User: The target is a bacterial CBS domain-containing protein, and the binder is a 77-residue minibinder.

Target: MNIAFFLTPKNEVIYEYLDATMRQVIERMEHHGYTAIPLIDKEGKYVGTLTEGDLLWKLKNTPDLNFKNTENVRIIDIPRKRKHKSVSINADVESLISLATNQNFVPVVDDEGIFIGIIKRSDIINYCYSEMRKKKIV

Starting design: SPEEIIAEMMKTPEGREKLKVLAPFLFPLVKKLDKELDKFESSSSGANEELREMFAQALKIFFYIFLQFLKEEERQQ

Structure prediction before any mutation:
Amino acid sequence: MNIAFFLTPKNEVIYEYLDATMRQVIERMEHHGYTAIPLIDKEGKYVGTLTEGDLLWKLKNTPDLNFKNTENVRIIDIPRKRKHKSVSINADVESLISLATNQNFVPVVDDEGIFIGIIKRSDIINYCYSEMRKKKIV
Amino acid sequence: SPEEIIAEMMKTPEGREKLKVLAPFLFPLVKKLDKELDKFESSSSGANEELREMFAQALKIFFYIFLQFLKEEERQQ
């Protein structure tokens, strides 16, 4: 099975650039209900994932930073604790699943590291169930 | 290991049928595990790492069962 089957392509994913502000990312995450957002550089390469936890700790640990002045902080200046590992679009399903047990989504890149999209763990789970039902397993 | 037990069950039609009968009971649990893992994964805290690992291992077993059925289906085509 080709993992591209599970892909949510880049144009359907909410992501941000490293030079975006903390205010911009907070507003996008709130508007879309996301707890984590992929980050890319100017060349479109995947560079990491920013979580609500990262935002919380930046606020807690930075004197004079509050929700009213978050436009003064760039995403590149926010420490990130968790490192979401990516997979190649050409990876096998076993490699994808190994990461999916520890990540709620898996960033997908090409052989140059360009961000293509994500694979959501919930989509893998739902596909498993749907296939079992189609074959009258359930 | 759980993986070895599942692999042995997949060798026979009877074992495969038993795993198929269990699937509808596993799905609600797997969806709940996914939601609980999302809570740990969105946090920068390492609190309850032991519990998170238990949930991740349970999810790994579910995915292993699914992979075995996919491999069996591909072999029959």

How does the binder sit?

Expert: All structures and binding effects here are computed, with none measured. The binder's second and third helices lie against a largely helical surface. Its Phe27, Val30, Leu59, Phe63, Phe66 and Leu67 cover a patch that includes the target's Ile97, Ile125, Cys128 and Met132. Binder Asp34, Asp38 and Glu41 form salt bridges with target Arg121, and the loop between the two helices reaches target Gly53 and Asn104.

User: The first trial is F63Y. Binder Phe63 rests against target Ile97, Thr101, Ile124 and Ile125. What happens?

Expert: The substitution is predicted to be very damaging, and no reliable pose emerges. In this arrangement, the added hydroxyl may be hard to fit among mostly nonpolar neighbours.

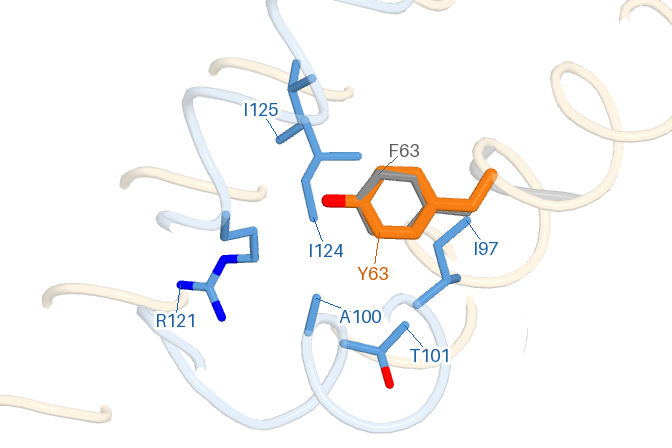
F63Y, with the old side chain in gray, the new one in orange and target residues, including Ile97, Thr101 and Ile125, in blue. These views use one predicted model apiece and draw its polar contacts as dashes; the text counts only contacts that most of the models share.

User: What about F69L, where the third helix makes no consistent contact?

Expert: This design is more likely to bind, by the model, and becomes the best design so far. Leu69 meets target Met132 and Ile137, while binder Leu70 gains Glu131 and Met132. Leucine probably fits this hydrophobic edge better than a rigid ring.

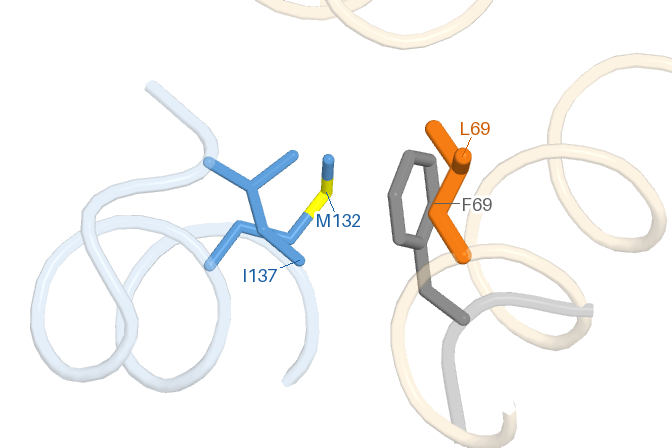
F69L beside target Met132 and Ile137.

User: Building on that, take F27Y with F63Y. Phe27 touches target Cys128, Tyr129 and Met132, and Phe63 has its original neighbours.

Expert: The pair is predicted to be damaging and is dropped. Tyr63 keeps those neighbours. Tyr27 hydrogen-bonds to target Asn126 and touches Ile125 and Tyr129, but leaves Cys128 and Met132. The new bond may not repay the lost packing, though either substitution could be responsible.

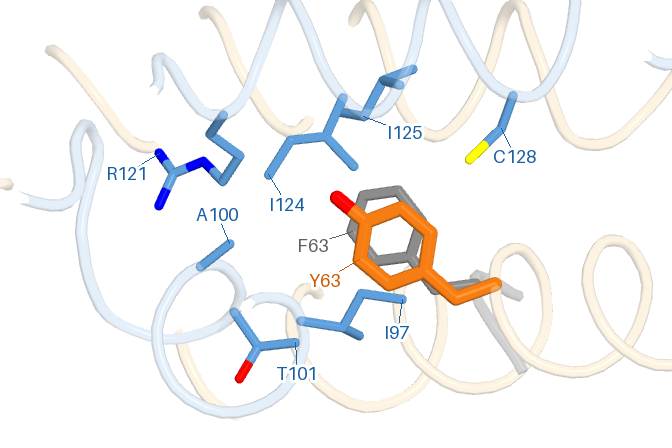
F63Y among target Ile97, Thr101, Ile124 and Ile125.

User: And D34L with L70M? Asp34 pairs with target Arg121 and touches Ile125, while Leu70 lies against Glu131 and Met132.

Expert: The model makes binding much less likely. Leu34 contacts target Arg121, Ser122 and Ile125 but cannot form a salt bridge, and Met70 trades Met132 for Lys135. Losing the charge pair is a plausible cause, though it is not isolated here.

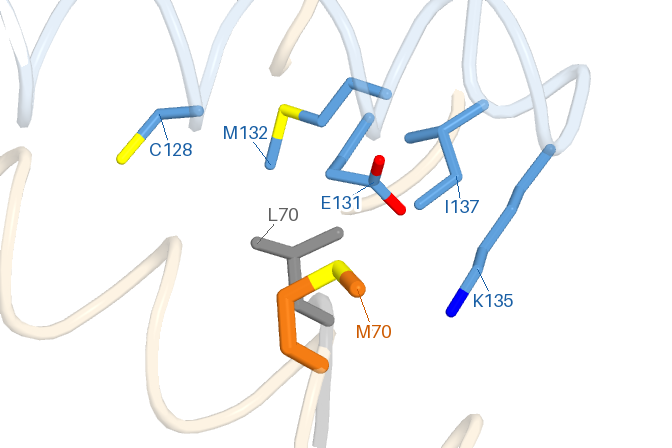
L70M near target Glu131, Met132 and Lys135.

User: Next come E41W, E49N and K71N. Glu41 bonds to target Arg121 and the Asn104 backbone, Glu49 grazes Arg82, and Lys71 pairs with Glu94.

Expert: Together they are predicted to be severely damaging. The model cannot place the binder with confidence. Removing salt bridges while adding a bulky ring to the loop may be too much.

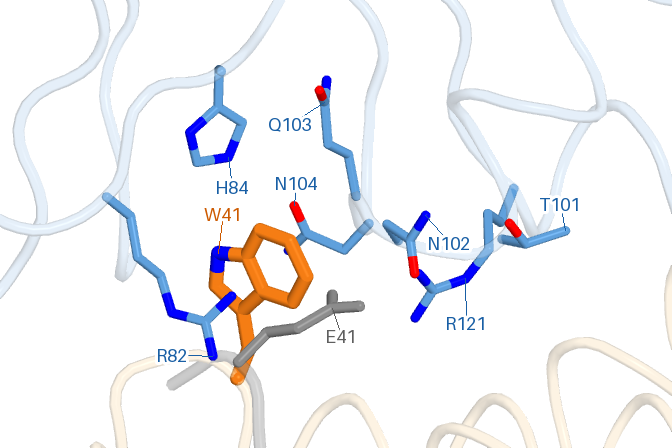
E41W near target Gln103, Asn104 and Arg121.

User: How do V30L and D38N fare? Val30 touches target Ile125, and Asp38 pairs with Arg121.

Expert: They are predicted to be advantageous, and both carry forward. Leu30 stays on Ile125, and Asn38 holds Arg121 through a neutral hydrogen bond. The pose shifts, bringing binder Ala23, Pro24 and Lys31 onto target Met132, Tyr129 and Ile125, respectively. Better seating of the second helix may explain the gain, which belongs to the pair.

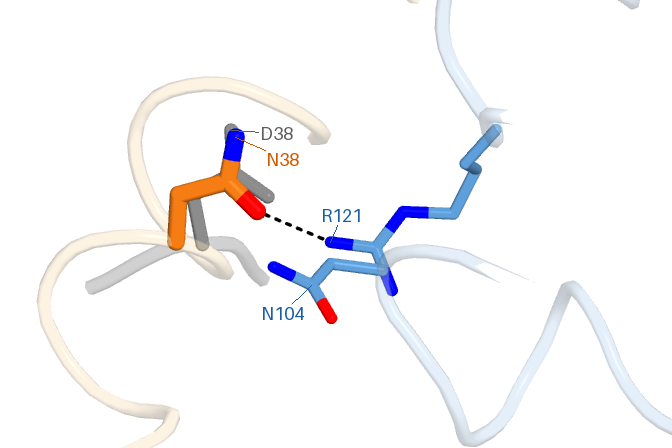
D38N with target Asn104 and Arg121.

User: Now P24F and E41Y. Pro24 contacts target Tyr129 and Val138, and Glu41 pairs with Arg121.

Expert: This variant is far less likely to bind, by the model. Phe24 keeps only Tyr129. Tyr41 hydrogen-bonds to target His84 and touches Asn104, but its salt bridge is gone, and binder Leu37 and Asn38 also release Arg121. That loosening may be the cost.

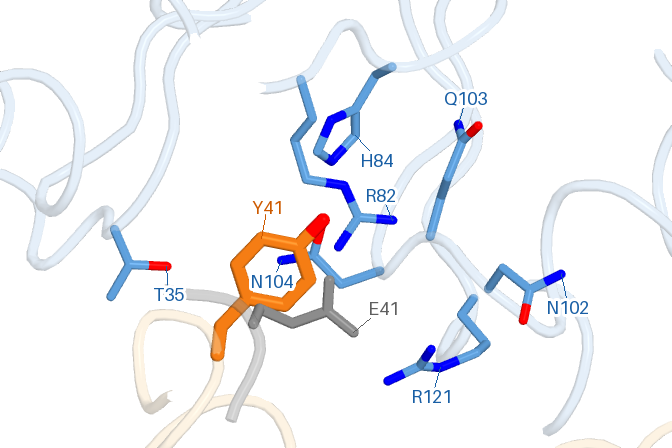
E41Y near target His84, Asn104 and Arg121.

User: What of F55M with F63Y? Phe55 lies on target Arg121 and Ile125, while Phe63 now sits by Met1, Val93, Ile97 and Cys128.

Expert: The prediction is advantageous, making this the best design so far. Met55 keeps Arg121, Tyr63 keeps the same neighbours, and binder Arg52 gains a hydrogen bond to the target's Thr101 backbone. Position 63 has different surroundings than in the earlier tyrosine trials, which may now accommodate a hydroxyl. Alternatively, the flexible methionine may supply the benefit.

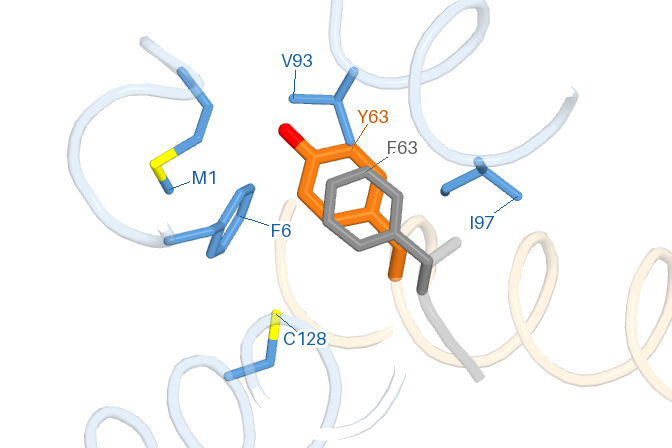
F63Y among target Met1, Val93, Ile97 and Cys128.

User: Leu37 rests against target Arg121. What does L37R do?

Expert: It is predicted to be highly damaging. Arg37 puts a positive charge beside Arg121, so repulsion probably replaces useful packing along the target side chain.

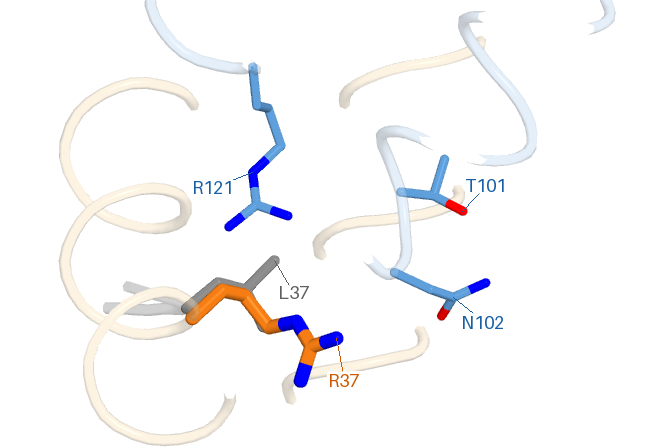
L37R beside target Thr101, Asn102 and Arg121.

User: And K20R with G46A? Lys20 touches target Ile137, and loop residue Gly46 has no lasting contact.

Expert: Binding becomes less likely, by the model. Arg20 still touches Ile137, and Ala46 gains no partner. Binder Arg52 loses its bond to target Thr101, but the contacts offer no clear explanation.

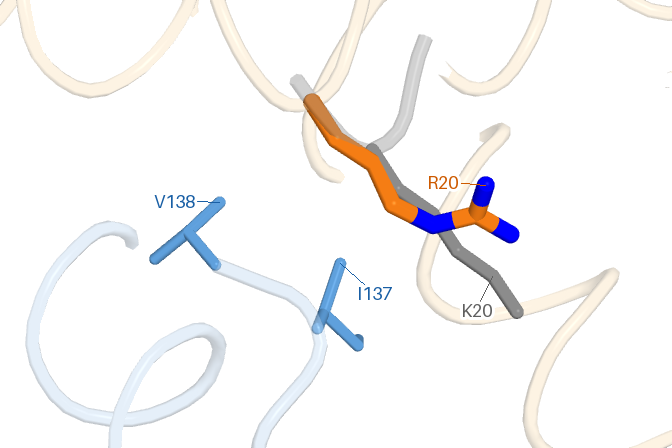
K20R near target Ile137 and Val138.

User: Consider E53A, A56L and K60T. Binder Glu53 has no regular partner, Ala56 touches target Thr101, and Lys60 touches Ile97.

Expert: The combination is predicted to be advantageous and becomes the best design so far. Ala53 stays free, Leu56 lies on Thr101, and Thr60 only brushes Ile97. Binder Met55 also reaches Thr101, and Ser42 engages target Gln103 and Asn104. Fuller packing around Thr101 may help, although no substitution can be credited alone.

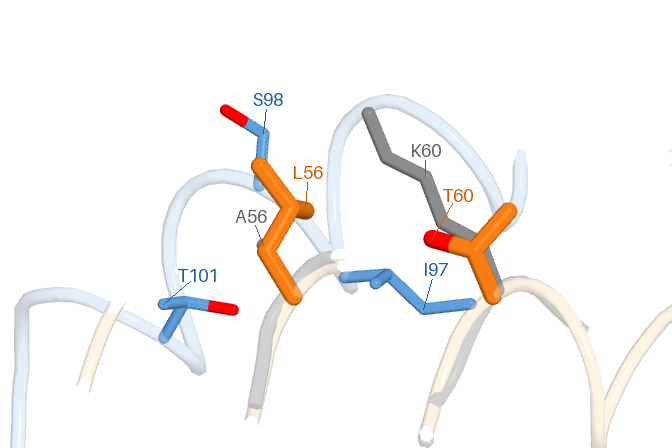
A56L and K60T beside target Ile97, Ser98 and Thr101.

User: Phe66 contacts target Met1, Cys128, Glu131 and Met132. How about F66Y?

Expert: It is predicted to be tolerated, with essentially no change, and is not carried forward. Tyr66 has the same partners, suggesting that the ring does the work and the hydroxyl adds little.

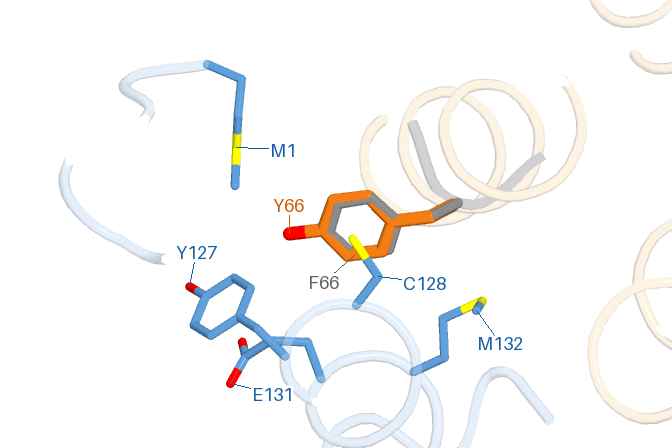
F66Y among target Met1, Cys128, Glu131 and Met132.

User: Then L30G with S44D? Leu30 sits on target Ile125, and Ser44 skims Arg82.

Expert: By the model, this design is much less likely to bind. Asp44 gains a salt bridge with Arg82, but Gly30 hardly reaches Ile125. The pose shifts, and binder Ala23 and Pro24 lose target Met132 and Tyr129. Glycine removes packing and tends to destabilize helices, which may outweigh the new charge pair.

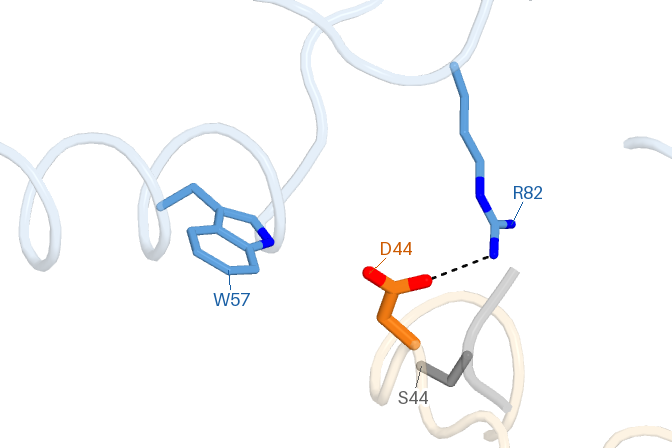
S44D near target Trp57 and Arg82, with the old binder laid onto the new pose.

User: What about Y64I and E73V? Tyr64 touches and hydrogen-bonds to target Glu94, and Glu73 touches Ile137.

Expert: The predicted damage is large. Val73 keeps Ile137, but Ile64 has no stable contact, and binder loop bonds to target Arg82, His84 and Asn104 disappear. Losing the tyrosine's hydrogen bond may matter, as may adding two beta-branched residues to a helix.

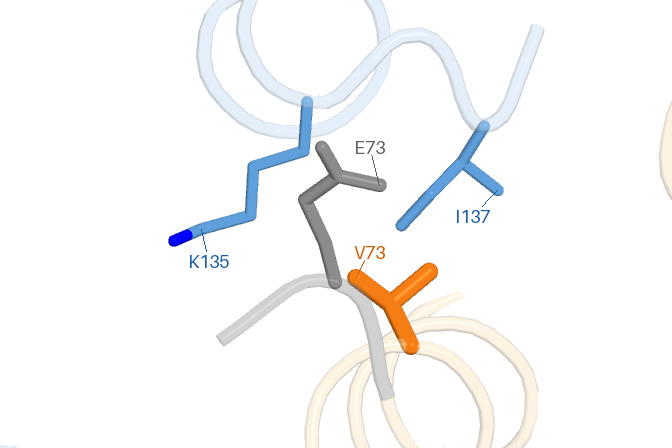
E73V beside target Lys135 and Ile137.

User: Met55 lies against target Thr101 and Arg121. What happens with M55D?

Expert: Binding is far less likely, by the model, which finds no dependable pose. Despite the nearby arginine, this site seems to need nonpolar bulk, which phenylalanine and methionine offer and a short, charged aspartate lacks.

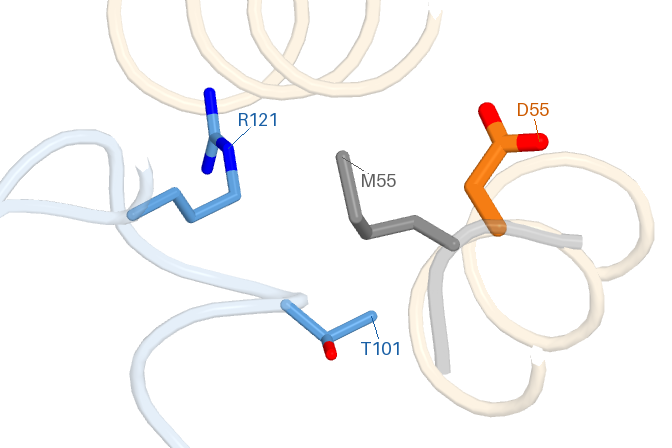
M55D near target Thr101 and Arg121, with the variant laid onto the earlier design's pose.

User: And E41Q with L59F? Glu41 now hydrogen-bonds to the target's Gly53 backbone, and Leu59 touches Ile97.

Expert: These are predicted to be strongly damaging. Gln41 loses that bond and only grazes the target. Phe59 adds target Arg121, Ile124 and Ile125, yet binder Lys31 loses Ile125 and loop bonds to His84 and Asn104 vanish. The larger ring may wedge the surfaces apart, though the glutamine could also be responsible.

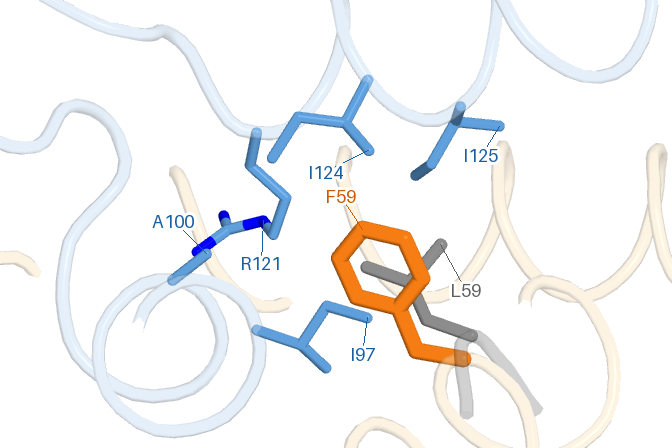
L59F among target Ile97, Arg121, Ile124 and Ile125.

User: Asp34 forms a salt bridge with target Arg121. What does D34S do?

Expert: The design is much less likely to bind, by the model. Ser34 hydrogen-bonds to Arg121, but binder loop bonds to target Arg82, His84 and Asn104 are lost. Together with the leucine variant, this suggests that the negative charge matters here.

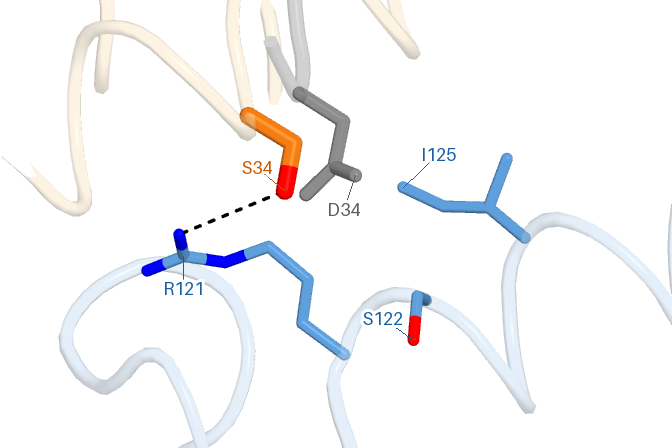
D34S beside target Arg121, Ser122 and Ile125.

User: Which design is best overall?

Expert: The one combining V30L, D38N, E53A, F55M, A56L, K60T, F63Y and F69L. By the model, it is far more likely to bind than the start, and its interface is confidently predicted.

Final design: SPEEIIAEMMKTPEGREKLKVLAPFLFPLLKKLDKELNKFESSSSGANEELRAMMLQALTIFYYIFLQLLKEEERQQ

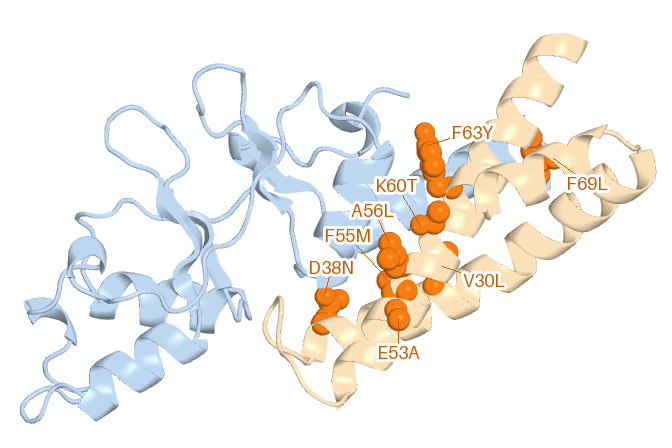
The whole final complex, with the target pale blue, the binder pale orange and side chains that differ from the start as orange spheres.

User: So what does this target want from a binder?

Expert: The predictions favor broad hydrophobic coverage with well-placed polar partners. Binder Phe27, Leu30 and Phe62 cover target Ile125, Met55 and Leu56 cover Thr101, and Leu59 and Tyr63 cover Ile97. An aromatic ring at binder position 66 suits target Cys128 and Met132, and leucine at 69 suits the edge near Ile137. Whether tyrosine suits position 63 appears to depend on the pose and accompanying substitutions.

Around target Arg121, the predictions favor aspartate at binder position 34, nonpolar side chains at 37 and 55, and a hydrogen-bonding partner at 38. They also favor keeping binder Glu41 and Tyr64 and the loop's bonds to target Arg82, His84 and Asn104, though that evidence is less direct.

The clearest things to avoid are a positive charge at 37, aspartate at 55 and loss of the charge at 34. Glycine at 30 and phenylalanine at 59 are also suspect, but each appears only alongside another substitution.